# Remodelling a nanobody against ribosome-binding factor A

A tryptophan, flanked in sequence by a glutamate and a phenylalanine, marked a mostly helical site on ribosome-binding factor A from Bacteroidota. The binder facing it was a nanobody.

Target sequence: METIKQQRVASVIKRALSEIFVNEAKEWFGDAMITVTVVRVTADLKLAKVYLSIYGIADKNEVLKEIQILKPQIKNLMVQKIRHQLRWMPDLQFFIDDSLDYIEKIDNILNK

Starting nanobody: QVQLVESGGGSAQPGGSLRLSCAVSGSLSYYTLMGWFRQAPGKQRELVARIGRSPSITNYADSVKGRFTISRDNGWNTVYLQSNSLKPEDSAVYYCNVREYGAYSNDKEDYWGQGTQVTVSS

The two are predicted to dock like this:
Amino acid sequence: METIKQQRVASVIKRALSEIFVNEAKEWFGDAMITVTVVRVTADLKLAKVYLSIYGIADKNEVLKEIQILKPQIKNLMVQKIRHQLRWMPDLQFFIDDSLDYIEKIDNILNK
Amino acid sequence: QVQLVESGGGSAQPGGSLRLSCAVSGSLSYYTLMGWFRQAPGKQRELVARIGRSPSITNYADSVKGRFTISRDNGWNTVYLQSNSLKPEDSAVYYCNVREYGAYSNDKEDYWGQGTQVTVSS
């Protein structure tokens, strides 16, 4: 069960990363669109797991690969946006979130 | 230091094609983007096309979409601009660009080629 502090840190990070991807995506990723769907922070507050919906490009895994390489840049931008809101800056891990595809698939089954 | 050597400019008739090349040499940082810009007399330099480290990640100006194709050679650090269906409005000096990011700062560094003239007769 996540604590209130974990939930607050996750919310701050989600907002910051969402702004970063909106502002930087065209230059870094062309026509790919990146949405931060969920952020989960570990209990020690040292790691944020960031789940991304990626669309507008056939090769989502190439975009994720580029995001992993750009992680230092993304973290630097995040720190500048939120350094006055958090005492400690967690590290980031990025994952593709395919839950929208799963939700649509489940909705199709339930609406039979 | 990063060095850019451009080639492939010249004259074309309307509807013709040119292929621009830019050889990139020197030490590149952990993340770079490559692209082509152009500047016509009396106008500001404008982005034509940009390509990421992955060749499938590209960005084009609206004025060239469907006519120009940017690509890169993974083995030789060369970026290409295949310019088809050329129009007199495409006449400009074309510049190769490398944009380089630092690992632990928000700094960006732009490197530019010398420019190559593309002239499409009217």

All structures and binding effects here were computed, not measured, and may be mistaken. Numbering runs sequentially along each chain, not by an antibody scheme.

The nanobody initially used all its binding loops. CDR1 met target Glu27 and the helix around Ile69, CDR2 reached target Phe29, Glu62 and Glu66, and CDR3 stretched from target Glu27 and Trp28 to Gln80.

## Step 1: p.Asn106Arg

In CDR3, p.Asn106Arg left predicted affinity about the same. Asparagine had hydrogen-bonded to target Gln80, whereas arginine rested against it. The starting design was retained.

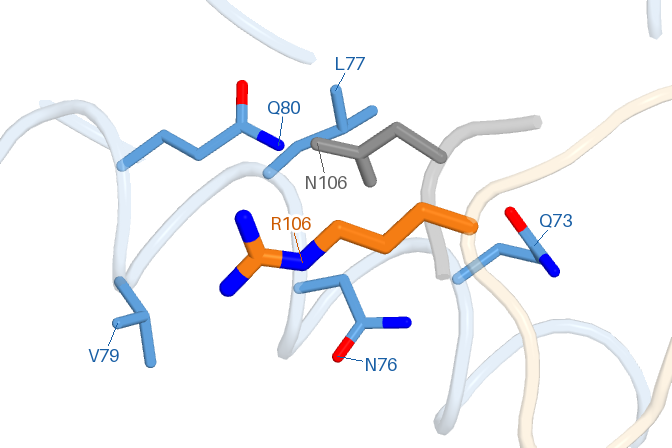
The p.Asn106Arg site near target Gln80, with the old side chain gray, the new one orange and target residues blue. These views use one predicted model apiece and draw its polar contacts as dashes; the text counts only contacts that most of the models share.

## Step 2: p.Ile57Asp

The calculation strongly disfavored p.Ile57Asp in CDR2. Isoleucine had nestled against target Phe29 and Val63, and the variant could not be placed reliably. A carboxylate probably suited this hydrophobic patch poorly, especially with target glutamates nearby.

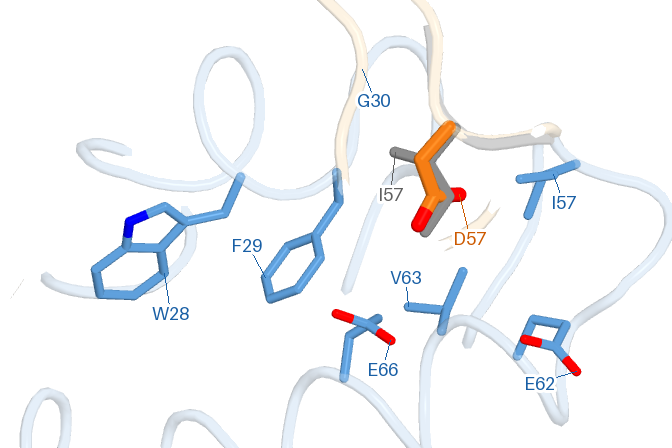
The p.Ile57Asp variant laid onto the earlier design's pose, near target Phe29, Val63 and Glu66.

## Step 3: p.Gly102Ser

Predicted affinity increased with p.Gly102Ser in CDR3, giving a new best design so far. Glycine's backbone had hydrogen-bonded to target Gln73, while serine only grazed Gln73 and Asn76. Elsewhere, binder Tyr30, Arg50 and Asn59 gained contacts with target Pro72, Glu27 and Lys26, respectively, so the benefit may have been indirect.

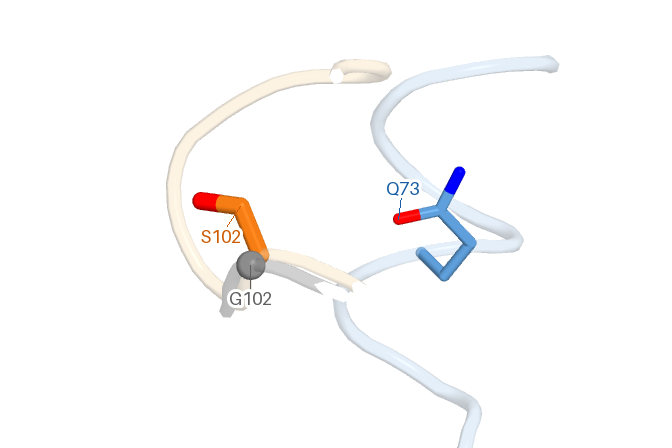
The p.Gly102Ser site beside target Gln73.

## Step 4: p.Tyr30Gln + p.Ser54Tyr

Together, p.Tyr30Gln + p.Ser54Tyr made little difference to predicted binding and were not kept. In CDR1, Tyr30 had lain against target Ile69 and Pro72, but glutamine merely brushed Ile69. In CDR2, Tyr54 traded serine's hydrogen bond to target Glu62 for packing along that helix and a backbone hydrogen bond to Glu66. Loss and gain may have cancelled.

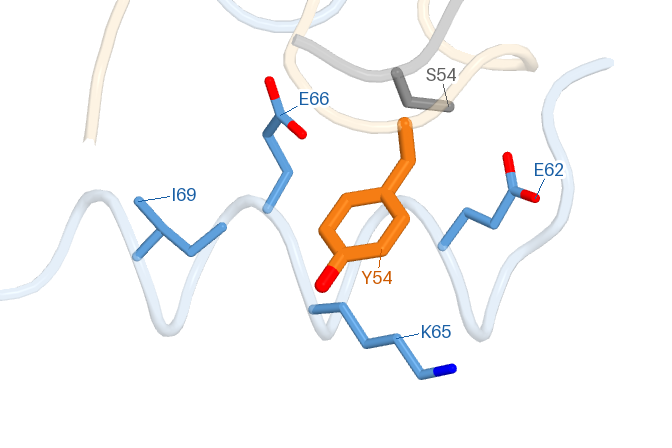
The p.Ser54Tyr site with target Glu62, Lys65, Glu66 and Ile69.

## Step 5: p.Leu33Pro

With p.Leu33Pro in CDR1, the nanobody was predicted to bind much more weakly. Leucine had contacted target Glu27 and Trp28, and no dependable binding arrangement emerged with proline. Proline restricts the backbone and lacks an amide hydrogen, so it may also have distorted the loop.

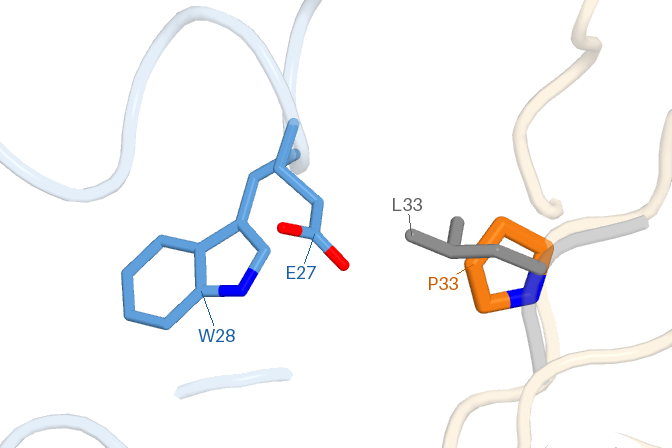
The p.Leu33Pro site beside target Glu27 and Trp28.

## Step 6: p.Thr58Val + p.Ser105Asn

The calculation was largely indifferent to p.Thr58Val + p.Ser105Asn, and neither was carried forward. Either side chain at CDR2 position 58 only skimmed target Gly30 and Asp31. CDR3 position 105 kept its hydrogen bond to target Asn76, made through the backbone that serine and asparagine share.

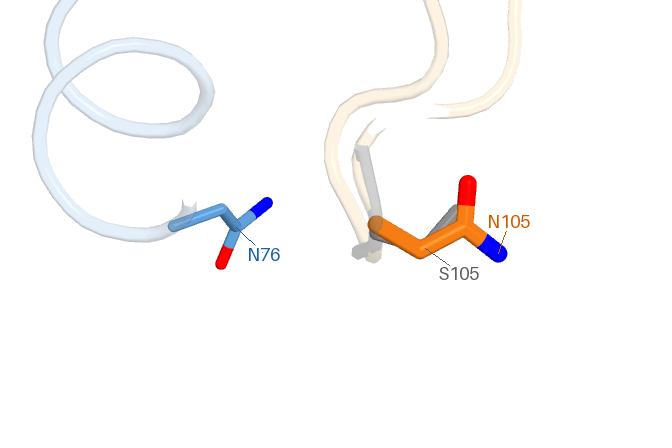
The p.Ser105Asn site beside target Asn76.

## Step 7: p.Tyr104His

Predicted affinity held steady with p.Tyr104His in CDR3, which was set aside. Both rings made only marginal contact with target Asn76, suggesting a peripheral position.

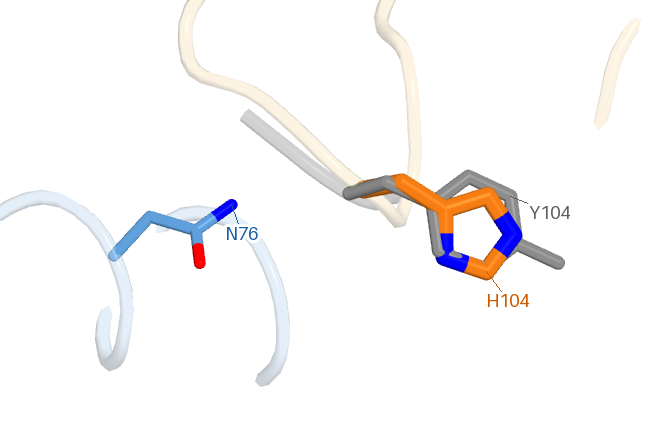
The p.Tyr104His site near target Asn76.

## Step 8: p.Tyr101Gln

The CDR3 replacement p.Tyr101Gln sharply decreased predicted affinity. Tyrosine had hydrogen-bonded to target Glu27 and Trp28 while leaning on Gln73. Glutamine yielded no trustworthy complex, perhaps because a flexible amide could not stand in for a hydroxyl held on a rigid ring.

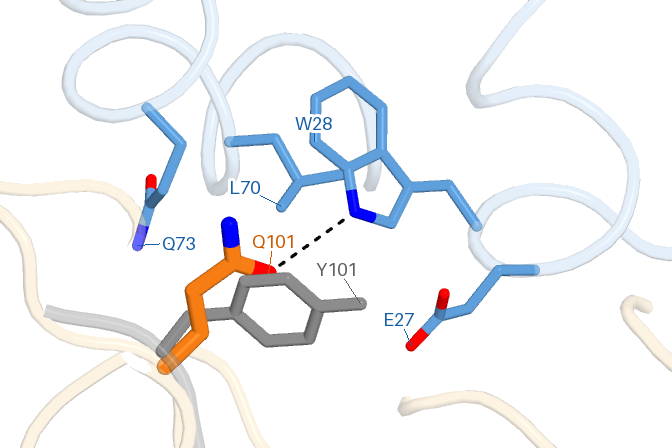
The p.Tyr101Gln site among target Glu27, Trp28, Leu70 and Gln73.

## Step 9: p.Tyr31Val

In CDR1, p.Tyr31Val was heavily disfavored by the calculation. Tyrosine had hydrogen-bonded to target Glu66 and packed against Glu66, Ile69 and Leu70. Valine, short and without a hydroxyl, probably could not fill either role, and the nanobody's placement became uncertain.

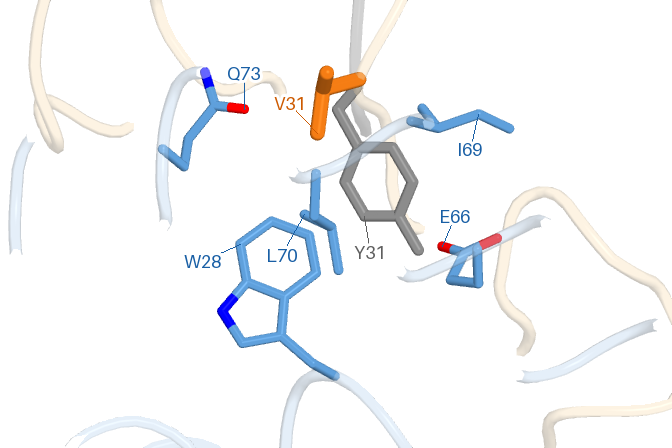
The p.Tyr31Val site with target Glu66, Ile69 and Leu70.

## Step 10: p.Tyr31Met

Much weaker binding was predicted for p.Tyr31Met. Methionine still reached target Leu70 but lost tyrosine's contacts with Glu66 and Ile69. A long hydrophobic side chain was apparently not enough.

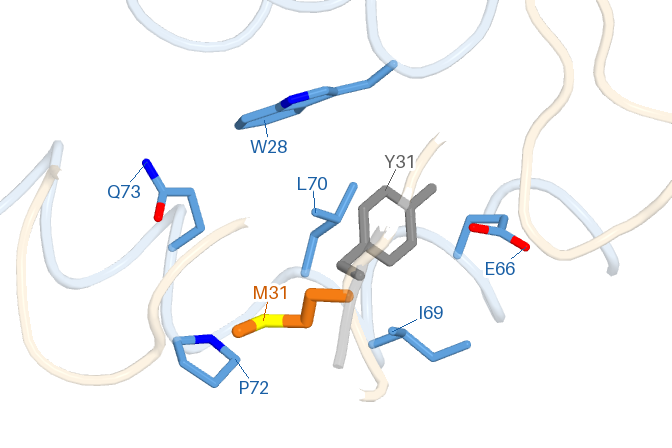
The p.Tyr31Met site facing target Glu66, Ile69 and Leu70.

## Step 11: p.Tyr31Ile

Predicted affinity decreased steeply with p.Tyr31Ile, and no reliable complex was found. Branched, nonpolar isoleucine offered neither a flat ring for target Ile69 and Leu70 nor a side-chain donor for Glu66, a likely reason for the loss.

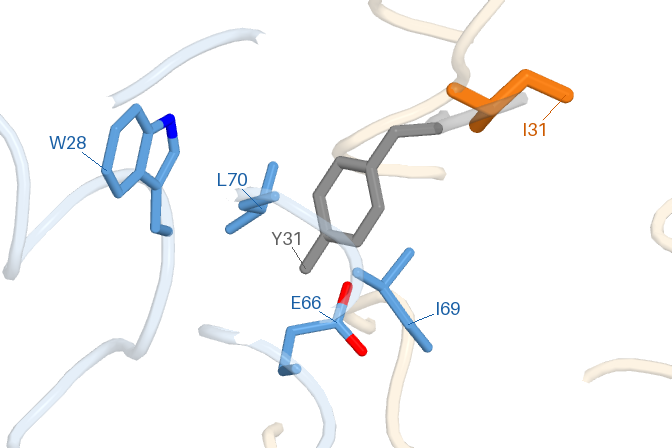
The p.Tyr31Ile site with target Trp28, Glu66, Ile69 and Leu70.

## Step 12: p.Thr32Tyr + p.Ile57Leu

The calculation favored p.Thr32Tyr + p.Ile57Leu, and both joined Ser102 in the best design so far. CDR1 position 32 had no persistent target contact before or after. In CDR2, leucine kept isoleucine's contacts with target Phe29 and Glu66 but not Val63. The contacts did not explain the gain, and neither replacement could be credited alone.

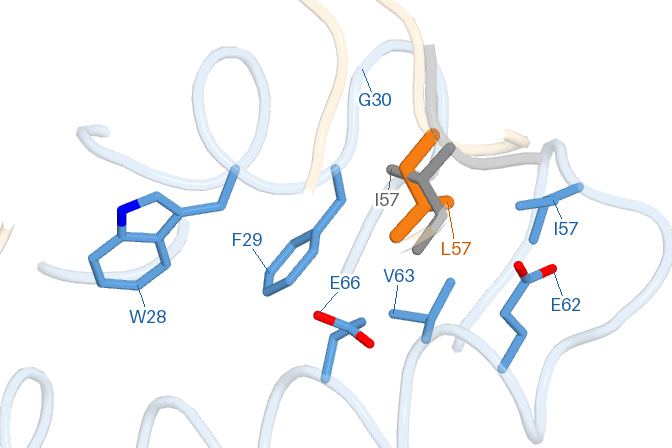
The p.Ile57Leu site near target Phe29, Val63 and Glu66.

## Step 13: p.Arg50Asn + p.Thr58Ile

The CDR2 pair p.Arg50Asn + p.Thr58Ile decreased predicted affinity. Arginine had lain against target Glu27, which asparagine scarcely reached, while binder position 58 stayed marginal. Removing a positive charge near that glutamate was a plausible cause, though it was not tested separately.

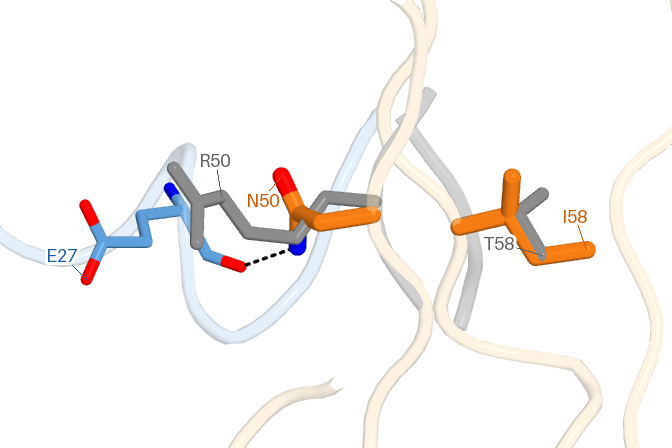
The p.Arg50Asn + p.Thr58Ile sites with target Glu27.

## Step 14: p.Tyr101Lys

The p.Tyr101Lys variant was predicted to bind far more weakly. Tyrosine had hydrogen-bonded to target Glu27 and Trp28 and rested on Trp28 and Gln73, whereas lysine left the binding geometry unresolved. Its charge might have suited Glu27, but like glutamine it lacked the ring this position seemed to need.

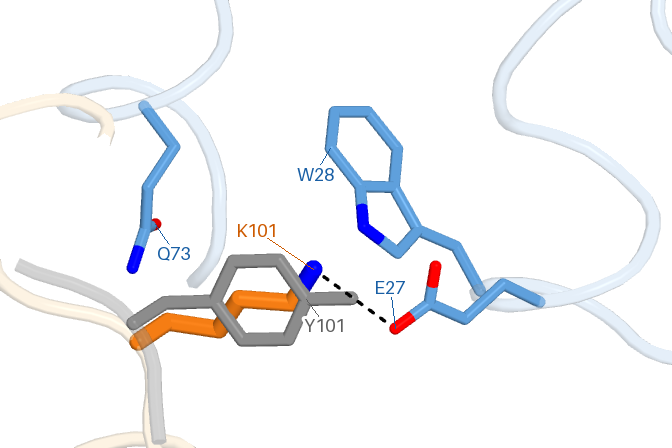
The p.Tyr101Lys site among target Glu27, Trp28 and Gln73.

## Step 15: p.Tyr31Ile

Tried on the updated design, p.Tyr31Ile was again strongly disfavored by the calculation. Tyrosine's hydrogen bond to target Glu66 and packing with Ile69 and Leu70 gave way to an unreliable model. The binder's new neighboring Tyr32 evidently did not compensate.

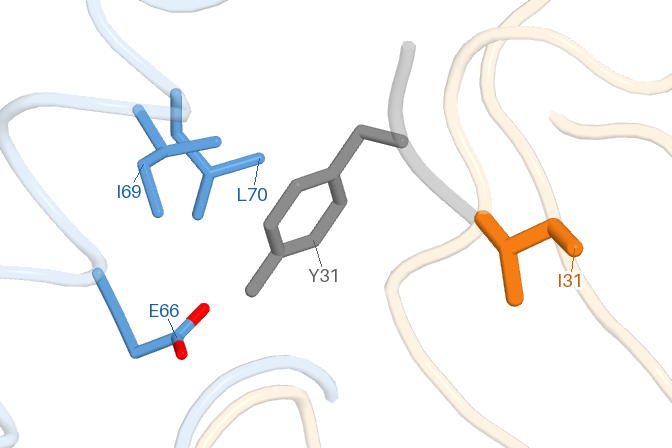
The p.Tyr31Ile site beside target Glu66, Ile69 and Leu70.

## Step 16: p.Asn106Val

With p.Asn106Val, the nanobody was predicted to bind more tightly and became the best design so far. Valine gave up asparagine's hydrogen bonds to target Gln80 and the Leu77 backbone, kept its packing against Asn76, Leu77 and Gln80, and gained a backbone hydrogen bond to Gln73. Binder Lys108 also gained a salt bridge to target Glu27. A compact nonpolar side chain may have seated CDR3 better than asparagine or arginine did.

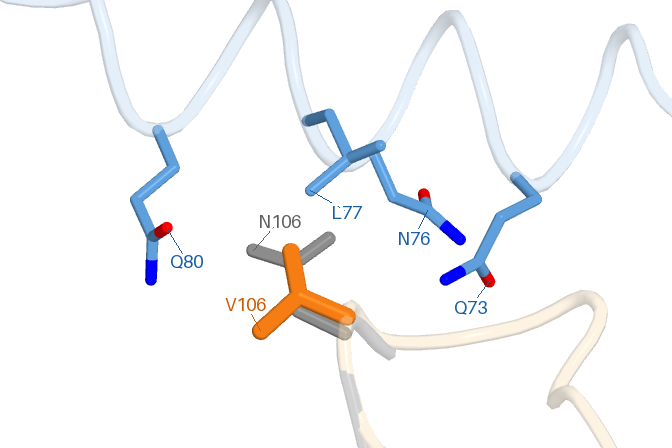
The p.Asn106Val site with target Gln73, Asn76, Leu77 and Gln80.

## Step 17: p.Tyr30Ser

Predicted affinity decreased with p.Tyr30Ser. Tyrosine had covered target Ile69, Pro72 and Gln73 and hydrogen-bonded to the nearby target backbone, while serine made no lasting contact. The ring probably mattered, and its loss in step 4 may have been masked by binder Tyr54.

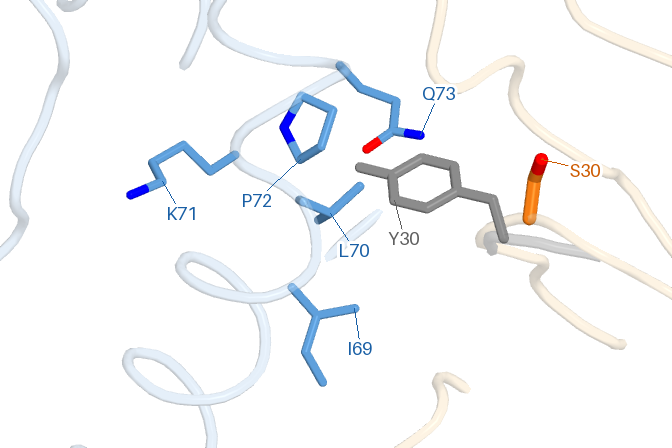
The p.Tyr30Ser site along target Ile69 through Gln73.

## Step 18: p.Leu57Ile + p.Ser102Tyr

The calculation disfavored p.Leu57Ile + p.Ser102Tyr. Isoleucine regained contact with target Val63, and tyrosine, like serine, hardly engaged target Gln73 and Asn76. Binder Tyr30 lost hydrogen bonds to the backbone of target Ile69 and Leu70, a possible cost that could not be assigned to either replacement.

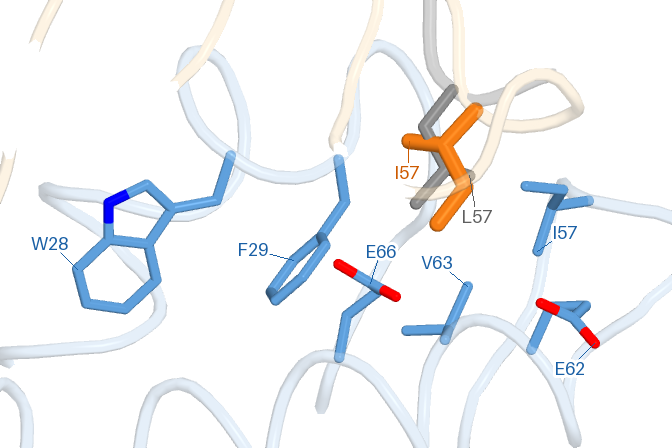
The p.Leu57Ile site near target Phe29, Val63 and Glu66.

## Step 19: p.Ser105Trp

Weaker binding was predicted for p.Ser105Trp. Serine's backbone hydrogen bond to target Asn76 disappeared, leaving only glancing contact with Gln73 and Asn76. Since asparagine had preserved that bond, tryptophan's bulk probably displaced this part of CDR3.

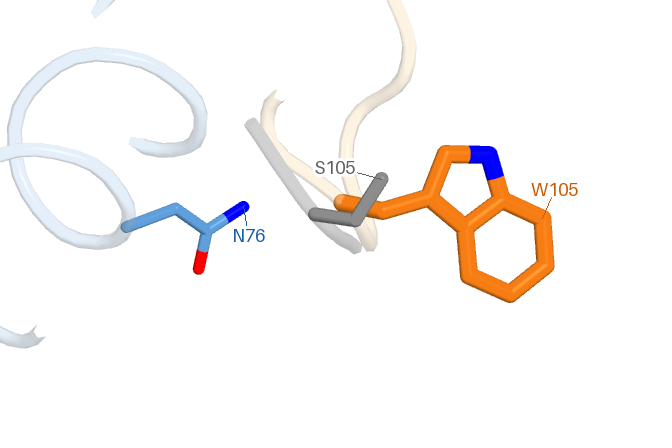
The p.Ser105Trp site beside target Asn76.

## The final design: p.Thr32Tyr + p.Ile57Leu + p.Gly102Ser + p.Asn106Val

The design from step 16 was the best overall, predicted to bind far more tightly than the start, with a confidently modelled interface.

Final nanobody: QVQLVESGGGSAQPGGSLRLSCAVSGSLSYYYLMGWFRQAPGKQRELVARIGRSPSLTNYADSVKGRFTISRDNGWNTVYLQSNSLKPEDSAVYYCNVREYSAYSVDKEDYWGQGTQVTVSS

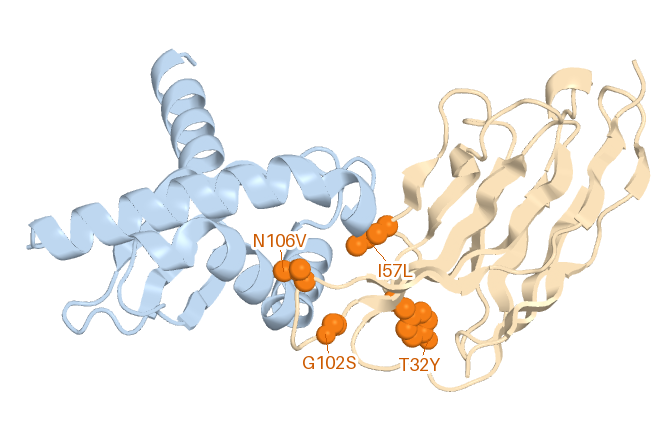
The whole final complex, with the target pale blue, the binder pale orange and side chains differing from the start as orange spheres.

## What this target wanted from a binder

The predictions most clearly favored tyrosines that combined packing with hydrogen bonding: binder Tyr31 at target Glu66, Ile69 and Leu70, and binder Tyr101 at target Glu27, Trp28 and Gln73. Binder Tyr30 played a similar but less critical role. The favored design also placed aliphatic side chains at Leu33, Leu57 and Val106, and small serines at positions 102 and 105. Its Arg50, Arg53, Arg99 and Lys108 paired with target glutamates, although none was tested alone.

The predictions argued against non-aromatic replacements at binder positions 31 and 101, serine at 30, proline at 33, negative charge at 57 and great bulk at 105. They favored keeping the anchoring tyrosines and refining the loops around them.